The target was a (2Fe-2S) ferredoxin domain-containing protein from Acidobacteriota.

Target sequence: MSKLRKLSAHVLVCNHITCLRRGGKASAKTLKRALKDRDLSAQVLVTKVKCLDQCGRGPVMVVYPDGVWYGGVDEETARAIVREHLEEGHAVEKRVLHDMRDGEKK

Starting antibody Fv, with VH and VL each numbered sequentially: VH: EVQLVQSGAEVKKPGESLKISCKGSGYDFSYTSLGWVRQMPGKGLEWMGIINFRNSVTRYSPSFQGQVTISADKSISTAYLQWSSLKASDTAMYYCARLGPLIKAYAFWGQGTLVTVSS VL: DIVMTQSPDSLAVSLGERATINCKSSQSVYNSNIGRNLLAWYQQKPGQPPKLLIYWASTRKSGVPDRFSGSGSGTDFTLTISSLQAEDVAVYYCQQNNELPATFGQGTKVEIK

Modelled complex:
């Protein structure tokens, strides 16, 4: 089976220098480690992108298909994204910058 | 803390209507699905149905189709289970549970609502 | 509908000993789009709602003790408690979520011998 067929979520990780200066590399590594530890790596793709245009609020990560944007993502927050958002299915509200699904409510 | 908080216990007579609720607390549950599970006194768990809050689509177990109505108000993260005419055989504990969309299992459960229907 | 059959209906096990619960589905619960068996195990203690222990047949939910493990594939599944503790006295249910209705097994009561 191709990896795309099994994907249930896609996490975009900002790799802009501003986010990296705020510890984004450690947060991304912790995110990938947490996915592996819970056997979620086949269902969740992590992609590093150059910039998500929110660097002042970095480190930034976005979880699709939900369209939830996170800022201030330290290692603890990265672990919470895996446990709460990906395993348990609810956003880590403390760190949400924007939820693209909010437009669907209106 | 993420919780599902259900409405309180009900004592009803046959033929009466009833609507019980399940509200997401601590976080916004409006973008996922909530299921309802019946447990008759001393019996096992029975899956009744599920509602997708995003699009309001409901699916029922054949055993419960036409017997109950599942609905939701996503603006307040609340699902409902409703009877138009209760029967004594509806006496049971009713749980709501949230389906984890990735794991495809119910990681969060309400505390239950005891419904007692007796003449 | 997929029928889920557990065995035994009840089980008495001494503290520290192994408890084994079987669950059989009337058809495969393997989901090719996810690449997983959509089989979950729940624990229900007296007076409490069910608690998720295992999802995808063998993946332990975060916070669940290591003594709980799930195994099996297709139609035959097992929940194992490697060293029974007093707090493990409960009824255990398997559930499939591959097809609606998302059916439960009838439950297995685990007691201390």

All structures and binding outcomes described here were predicted by computation, and none was measured.

## Trial 1: VH Tyr31

Changing VH Tyr31 to Asn in CDR-H1 was expected to reduce affinity relative to the starting design, which remained the baseline. The tyrosine had rested against target Arg101 and Lys105 and hydrogen-bonded to the backbone of Arg101 and Asp102. The variant could not be placed reliably, but a short amide probably could not replace the ring's broad contact with these long side chains.

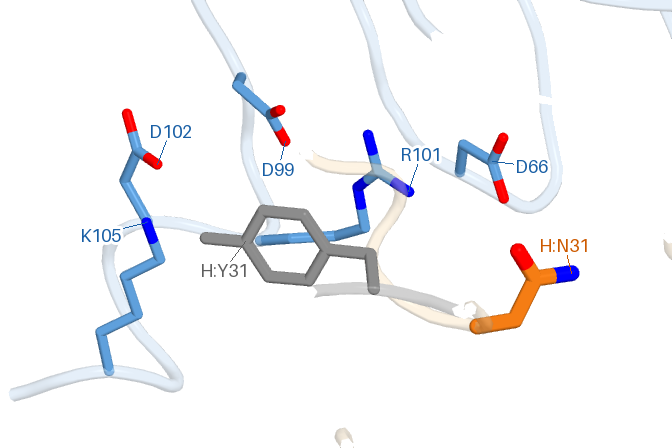
VH Tyr31 (gray) to Asn (orange), overlaid on the baseline pose, with target residues including Arg101, Asp102 and Lys105 in blue. The close-ups each come from a single predicted structure, whose polar contacts are dashed; only those that persist from model to model count as bonds in the text.

## Trial 2: VH Leu102 and VL Thr59

VH Leu102 to Phe in CDR-H3, combined with VL Thr59 to Trp in CDR-L2, was predicted to be severely damaging. The leucine had lain against target Ser8, while the threonine had only grazed target Arg38 and Asp39. Either larger ring might have crowded the interface, but the rejected variant had no dependable pose and the effects could not be separated.

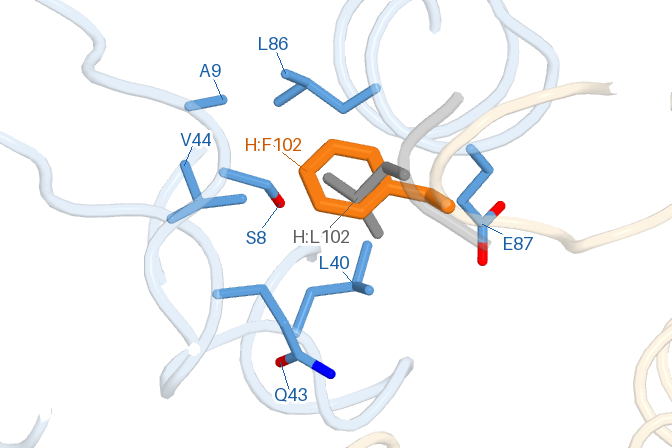
VH Leu102 to Phe, near target Ser8, Leu40 and Leu86.

## Trial 3: VL Ser62

The substitution of VL Ser62 to Ala in CDR-L2 was expected to give a weaker binder and was dropped. Serine had hydrogen-bonded to target Glu87 through both its backbone and its side chain. Although the new pose was uncertain, alanine lacks only the hydroxyl, suggesting that this group's bond to the carboxylate mattered.

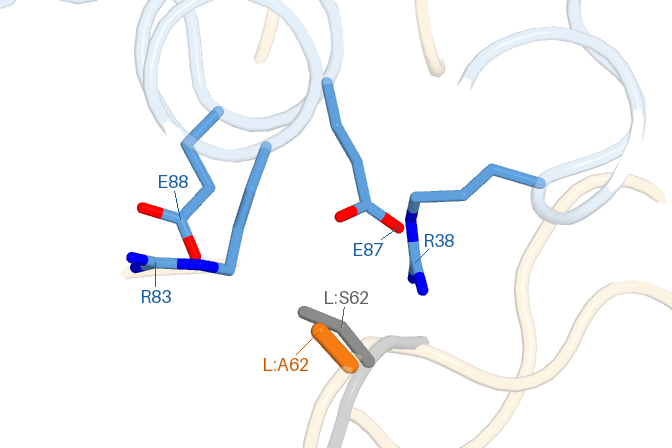
VL Ser62 to Ala, with target Arg38, Arg83, Glu87 and Glu88.

## Trial 4: VH Gly100

With VH Gly100 to Ala in CDR-H3, the modelled interface improved greatly. Glycine had made no consistent contact, whereas the added methyl group reached target Glu88. Alanine also restricts backbone motion, so it may have steadied the loop as well as filling space. This variant became the baseline.

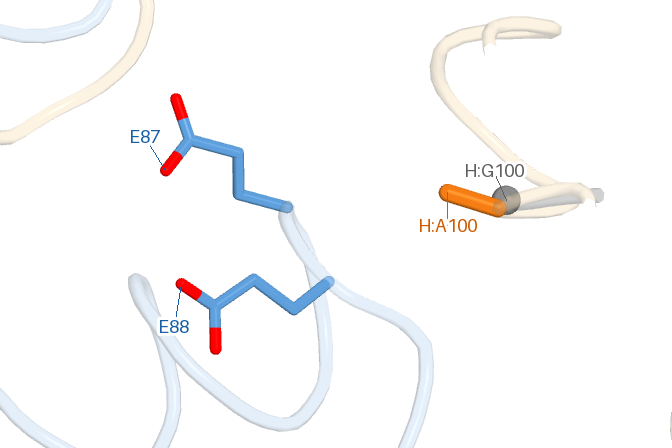
VH Gly100 to Ala, beside target Glu87 and Glu88.

## Trial 5: VH Ile103 and VL Tyr55

Pairing VH Ile103 to Lys in CDR-H3 with VL Tyr55 to Phe in the framework gave a design far inferior by the score. Both original residues had touched target Glu87, and the tyrosine had hydrogen-bonded to it and to the backbone of target Arg38. Lysine might seem a natural partner for glutamate, but burying a charge can cost more than an ion pair repays. The discarded variant had no reliable pose to show whether this or the missing hydroxyl was responsible.

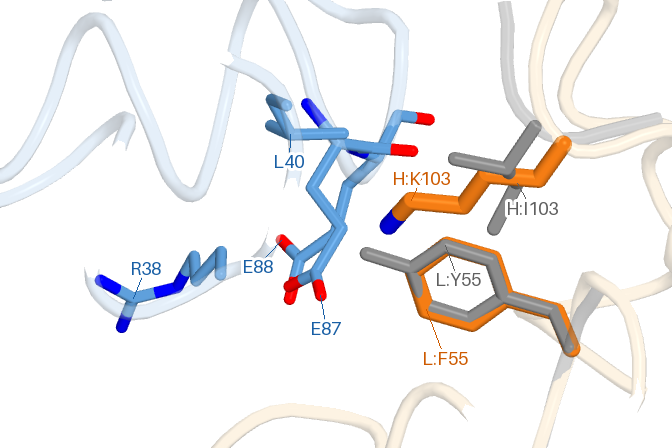
VH Ile103 to Lys and VL Tyr55 to Phe, overlaid on the baseline pose near target Arg38, Leu40, Glu87 and Glu88.

## Trial 6: VH Asp28

VH Asp28 to Asn in CDR-H1 was predicted to be tolerated, with no clear gain. Aspartate had formed a salt bridge with target Lys105 while lying near the like-charged target Asp102. Asparagine only brushed these residues and target Glu93, and VH Pro101 lost contact with target Gly89. Removing an attraction and a repulsion together may have balanced out. The baseline kept aspartate.

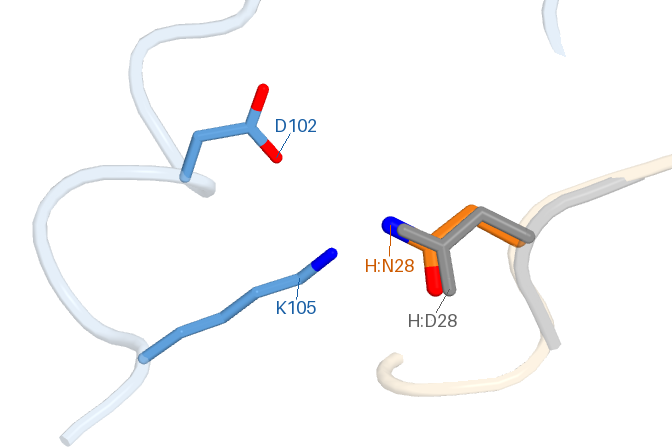
VH Asp28 to Asn, with target Asp102 and Lys105.

## Trial 7: VL Gly35

Changing VL Gly35 to Trp in CDR-L1 was expected to reduce affinity sharply. Glycine had scarcely reached target Lys6, so lost contact did not explain the result, and the variant's placement was uncertain. The loop may have lacked room for an indole or needed a backbone shape favored by glycine, which was retained.

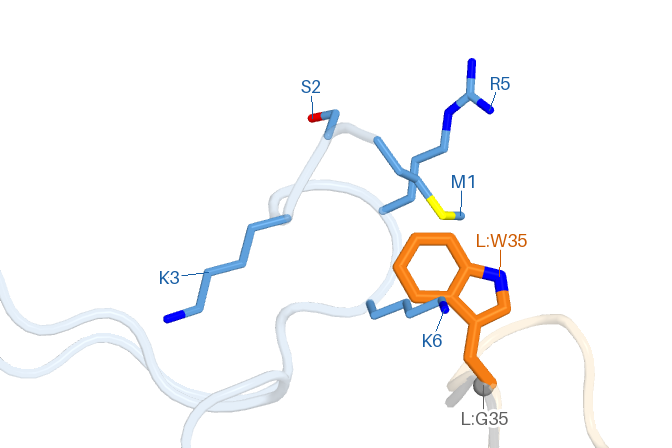
VL Gly35 to Trp, overlaid on the baseline pose near target Lys3, Arg5 and Lys6.

## Trial 8: VH Pro101

After VH Pro101 to Tyr in CDR-H3, the modelled interface deteriorated. Proline had fitted against target Gly89, where the absence of a side chain allows a close approach. Tyrosine, though larger, found no lasting contact and may also have loosened the loop. Proline stayed.

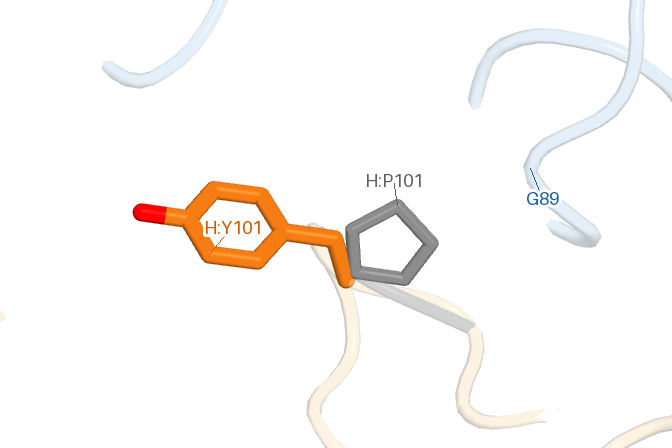
VH Pro101 to Tyr, beside target Gly89.

## Trial 9: VL Lys61

VL Lys61 to Leu in CDR-L2 was predicted to be damaging and was set aside. Lysine had lain along target Glu87 and Glu88 and formed salt bridges with them, whereas leucine merely touched Glu87. VL Ser62 gained a hydrogen bond to target Arg38, but VL Thr59 lost its bond to target Asp39. The acidic patch appeared to favor a positive charge at this position.

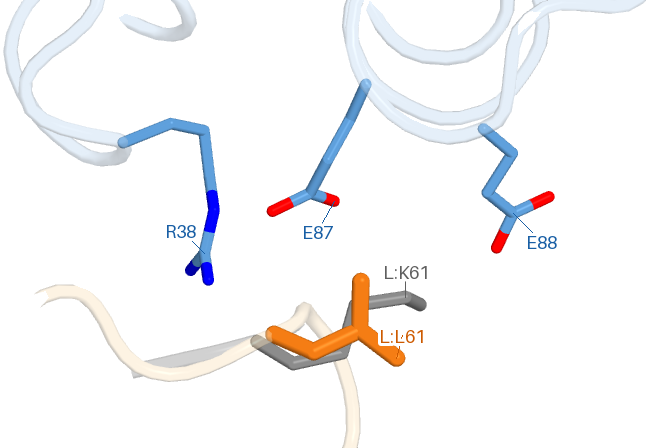
VL Lys61 to Leu, with target Arg38, Glu87 and Glu88.

## Trial 10: VH Ala107

The substitution of VH Ala107 to Leu in CDR-H3 was expected to enhance affinity. Alanine had made no persistent contact, but leucine extended to target Glu88, whose methylene groups offer nonpolar surface. VH Leu102 also gained contact with target Leu86, while VH Ala100 no longer met Glu88, so the benefit may have come from repacking across the loop. Leu107 joined Ala100 in the baseline.

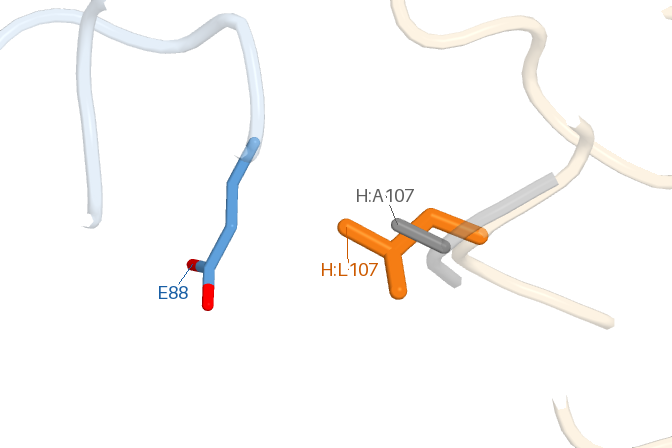
VH Ala107 to Leu, next to target Glu88.

## Trial 11: VH Tyr27

VH Tyr27 to Leu in CDR-H1 left the design about level by the score. The ring had leaned on target His90, which leucine only skimmed. That contact seemed to contribute little, perhaps because VH Val2 and Phe108 also covered the histidine. The substitution was not adopted.

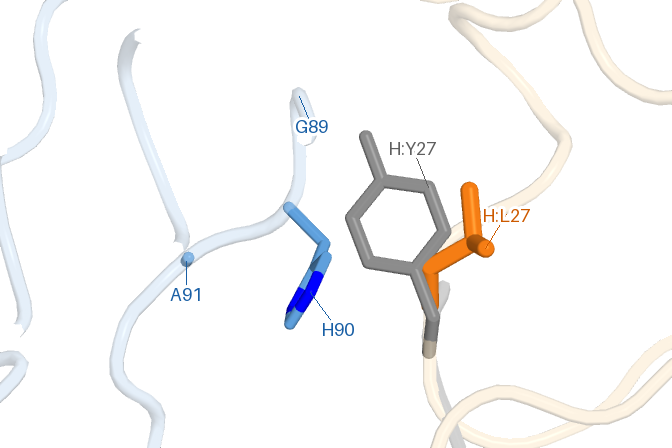
VH Tyr27 to Leu, near target Gly89, His90 and Ala91.

## Trial 12: VH Ile103 and Phe108

Together, VH Ile103 to Arg and VH Phe108 to Leu in CDR-H3 were expected to give a much weaker binder. Isoleucine had contacted target Glu87, and phenylalanine had spanned target Glu88 and His90. No trustworthy pose emerged, and the baseline stood. A positive residue at VH 103 had again accompanied a large decline, although loss of the aromatic ring could also have been responsible.

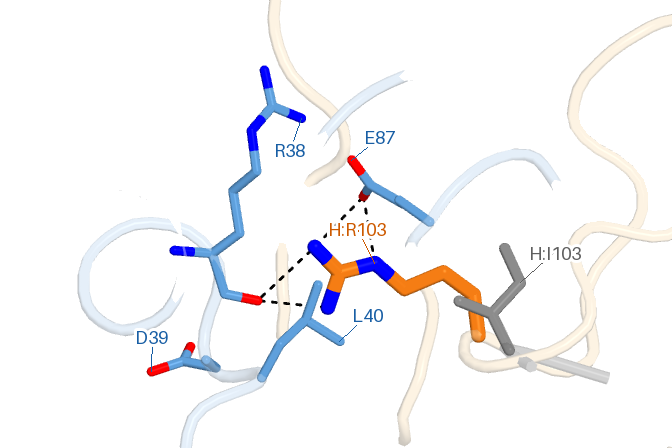
VH Ile103 to Arg, with target Arg38, Asp39, Leu40 and Glu87.

## Trial 13: VL Ser62

With VL Ser62 to Gln, the modelled interface deteriorated greatly. In this baseline, serine had hydrogen-bonded to target Arg38 as well as Glu87. Glutamine still bonded to Arg38 and lay against it and target Arg83, but the side-chain and backbone bonds to Glu87 disappeared. VH Leu102 also parted from target Leu86. The longer side chain probably disturbed a close fit, and serine was kept.

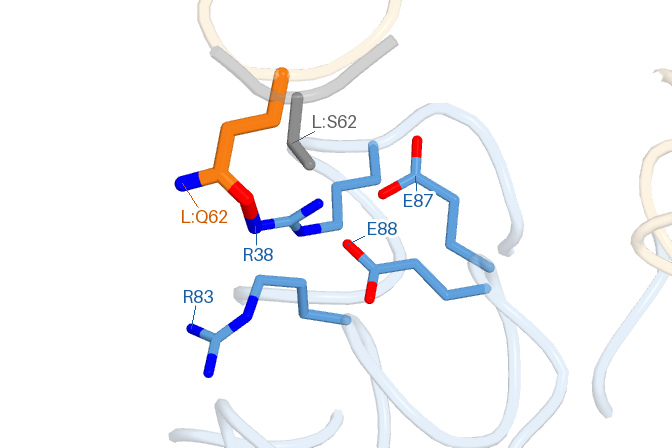
VL Ser62 to Gln, among target Arg38, Arg83, Glu87 and Glu88.

## Trial 14: VL Arg36 and Ser62

VL Arg36 to Tyr in CDR-L1, made alongside VL Ser62 to Trp, was inferior by the score and was not carried forward. Arginine had formed a salt bridge with target Asp39 and hydrogen bonds to its backbone and to target Gln43; tyrosine hardly reached either. Tryptophan exchanged serine's hydrogen bonds for packing against target Arg38 and Arg83.

Elsewhere, VH Tyr31 met target Glu104, and VL Tyr55 and Arg60 gained hydrogen bonds with target Arg38. These additions apparently did not offset the polar losses, though each substitution's share was unknown.

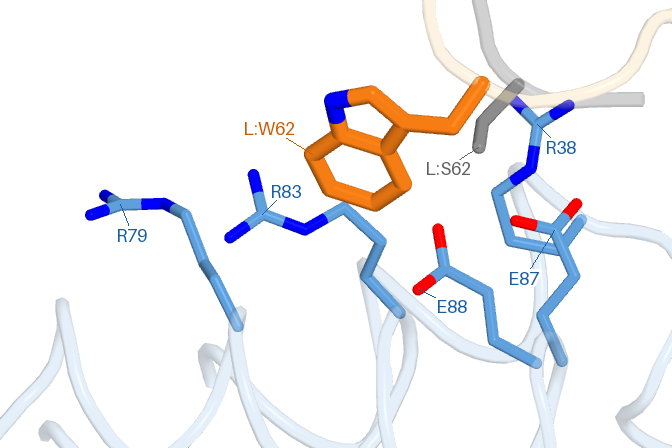
VL Ser62 to Trp, near target Arg38, Arg83 and Glu87.

## Trial 15: VH Tyr31 and VL Tyr55

Combining VH Tyr31 to Trp with VL Tyr55 to Phe was predicted to be advantageous. Tryptophan gave up a hydrogen bond to the backbone of target Arg101 but covered target Glu104 as well as Arg101 and Lys105. Phenylalanine lost the hydrogen bond to target Glu87, stayed against that residue and added contact with target Leu40.

Both substitutions thus traded hydrogen bonding for wider packing, and both entered the baseline, though neither could be credited alone. The presence of VL Phe55 here made VH Lys103 the likelier cause of the decline in trial 5.

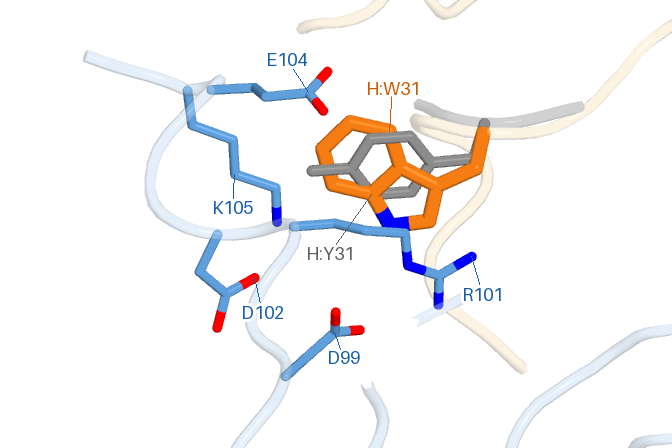
VH Tyr31 to Trp, with target Arg101, Glu104 and Lys105.

## Trial 16: VH Leu102

Changing VH Leu102 to Asn was expected to reduce affinity. Packing against target Ser8 and Leu86 gave way to a hydrogen bond with the Leu86 backbone. VL Arg36 and Phe55 also lost packing with target Gln43 and Leu40, respectively, and VL Ser62 lost its side-chain bond to target Glu87. The leucine, which was retained, may have helped seat the wider interface.

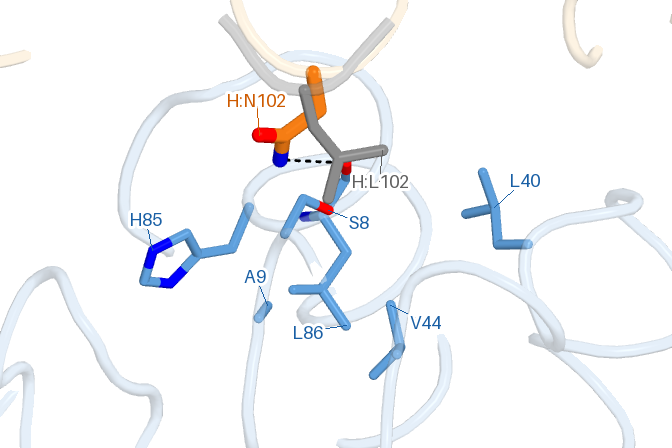
VH Leu102 to Asn, near target Ser8, Val44 and Leu86.

## Trial 17: VH Leu102

VH Leu102 to Ile left predicted affinity essentially unchanged. Isoleucine preserved the contacts with target Ser8 and Leu86, while VL Ile34 gained packing with target Gln43 and VL Phe55 lost it with target Leu40. Size and hydrophobicity seemed to matter more here than the position of the branch. The baseline kept leucine.

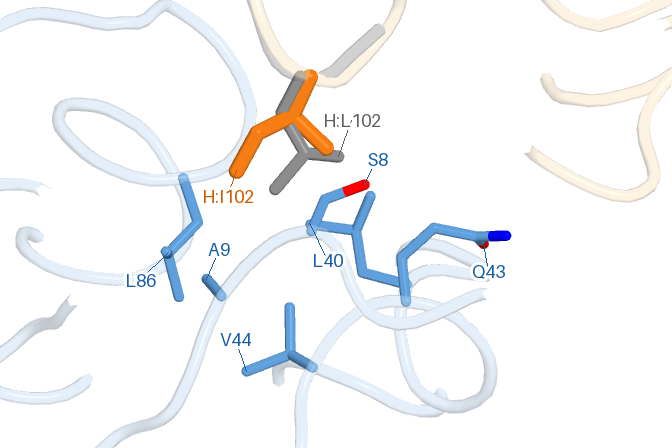
VH Leu102 to Ile, near target Ser8, Leu40 and Leu86.

## The resulting design

The best design carried VH Tyr31 to Trp, Gly100 to Ala and Ala107 to Leu, together with VL Tyr55 to Phe. It was expected to be a much stronger binder than the starting Fv, and its interface was modelled with confidence.

Final sequence: VH: EVQLVQSGAEVKKPGESLKISCKGSGYDFSWTSLGWVRQMPGKGLEWMGIINFRNSVTRYSPSFQGQVTISADKSISTAYLQWSSLKASDTAMYYCARLAPLIKAYLFWGQGTLVTVSS VL: DIVMTQSPDSLAVSLGERATINCKSSQSVYNSNIGRNLLAWYQQKPGQPPKLLIFWASTRKSGVPDRFSGSGSGTDFTLTISSLQAEDVAVYYCQQNNELPATFGQGTKVEIK

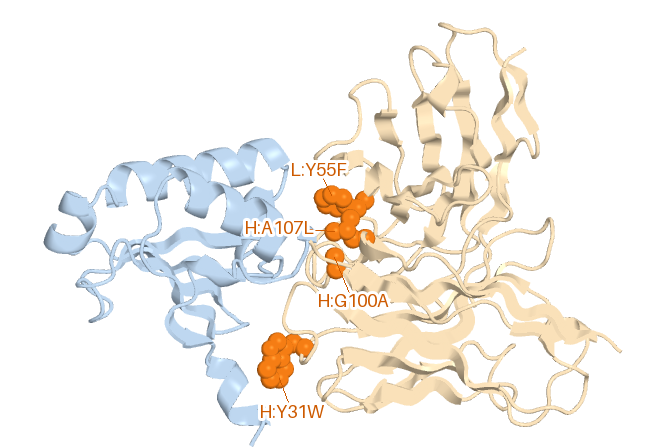
The whole final complex, with the target pale blue, the binder pale orange and the side chains that differ from the start as orange spheres.

The predictions favored a binder that closely surrounded target Glu87 to His90. In VH, this meant nonpolar side chains at Pro101, Ile103, Leu107 and Phe108, with Arg98 hydrogen-bonding to the target backbone and alanine preferred to glycine at 100. VL supplied the polar complement: a positive Lys61 for target Glu87 and Glu88, and a small, hydroxyl-bearing Ser62 for target Arg38 and Glu87.

Around this center, the models favored leucine or isoleucine at VH 102, against target Ser8 and Leu86, and a large aromatic at VH 31, against target Arg101, Glu104 and Lys105. The best design also placed VL Phe55 and Trp56 against target Leu40, VL Arg36 against target Asp39 and Gln43, and VH Arg54 in a salt bridge with target Glu104, although none of these was tested alone. VH 27 and 28 each tolerated the replacement tried.

The predictions argued against asparagine at VH 31 or 102, large rings in place of VL Gly35 or VH Pro101, loss of the charge at VL 61, and replacement of VL Ser62. Less certainly, because the evidence came from paired substitutions, they disfavored a positive charge at VH 103 and added aromatic bulk at VH 102 or VL 59. Overall, they favored modest additions of nonpolar surface that preserved the salt bridges and hydrogen bonds from VL Lys61 and Ser62.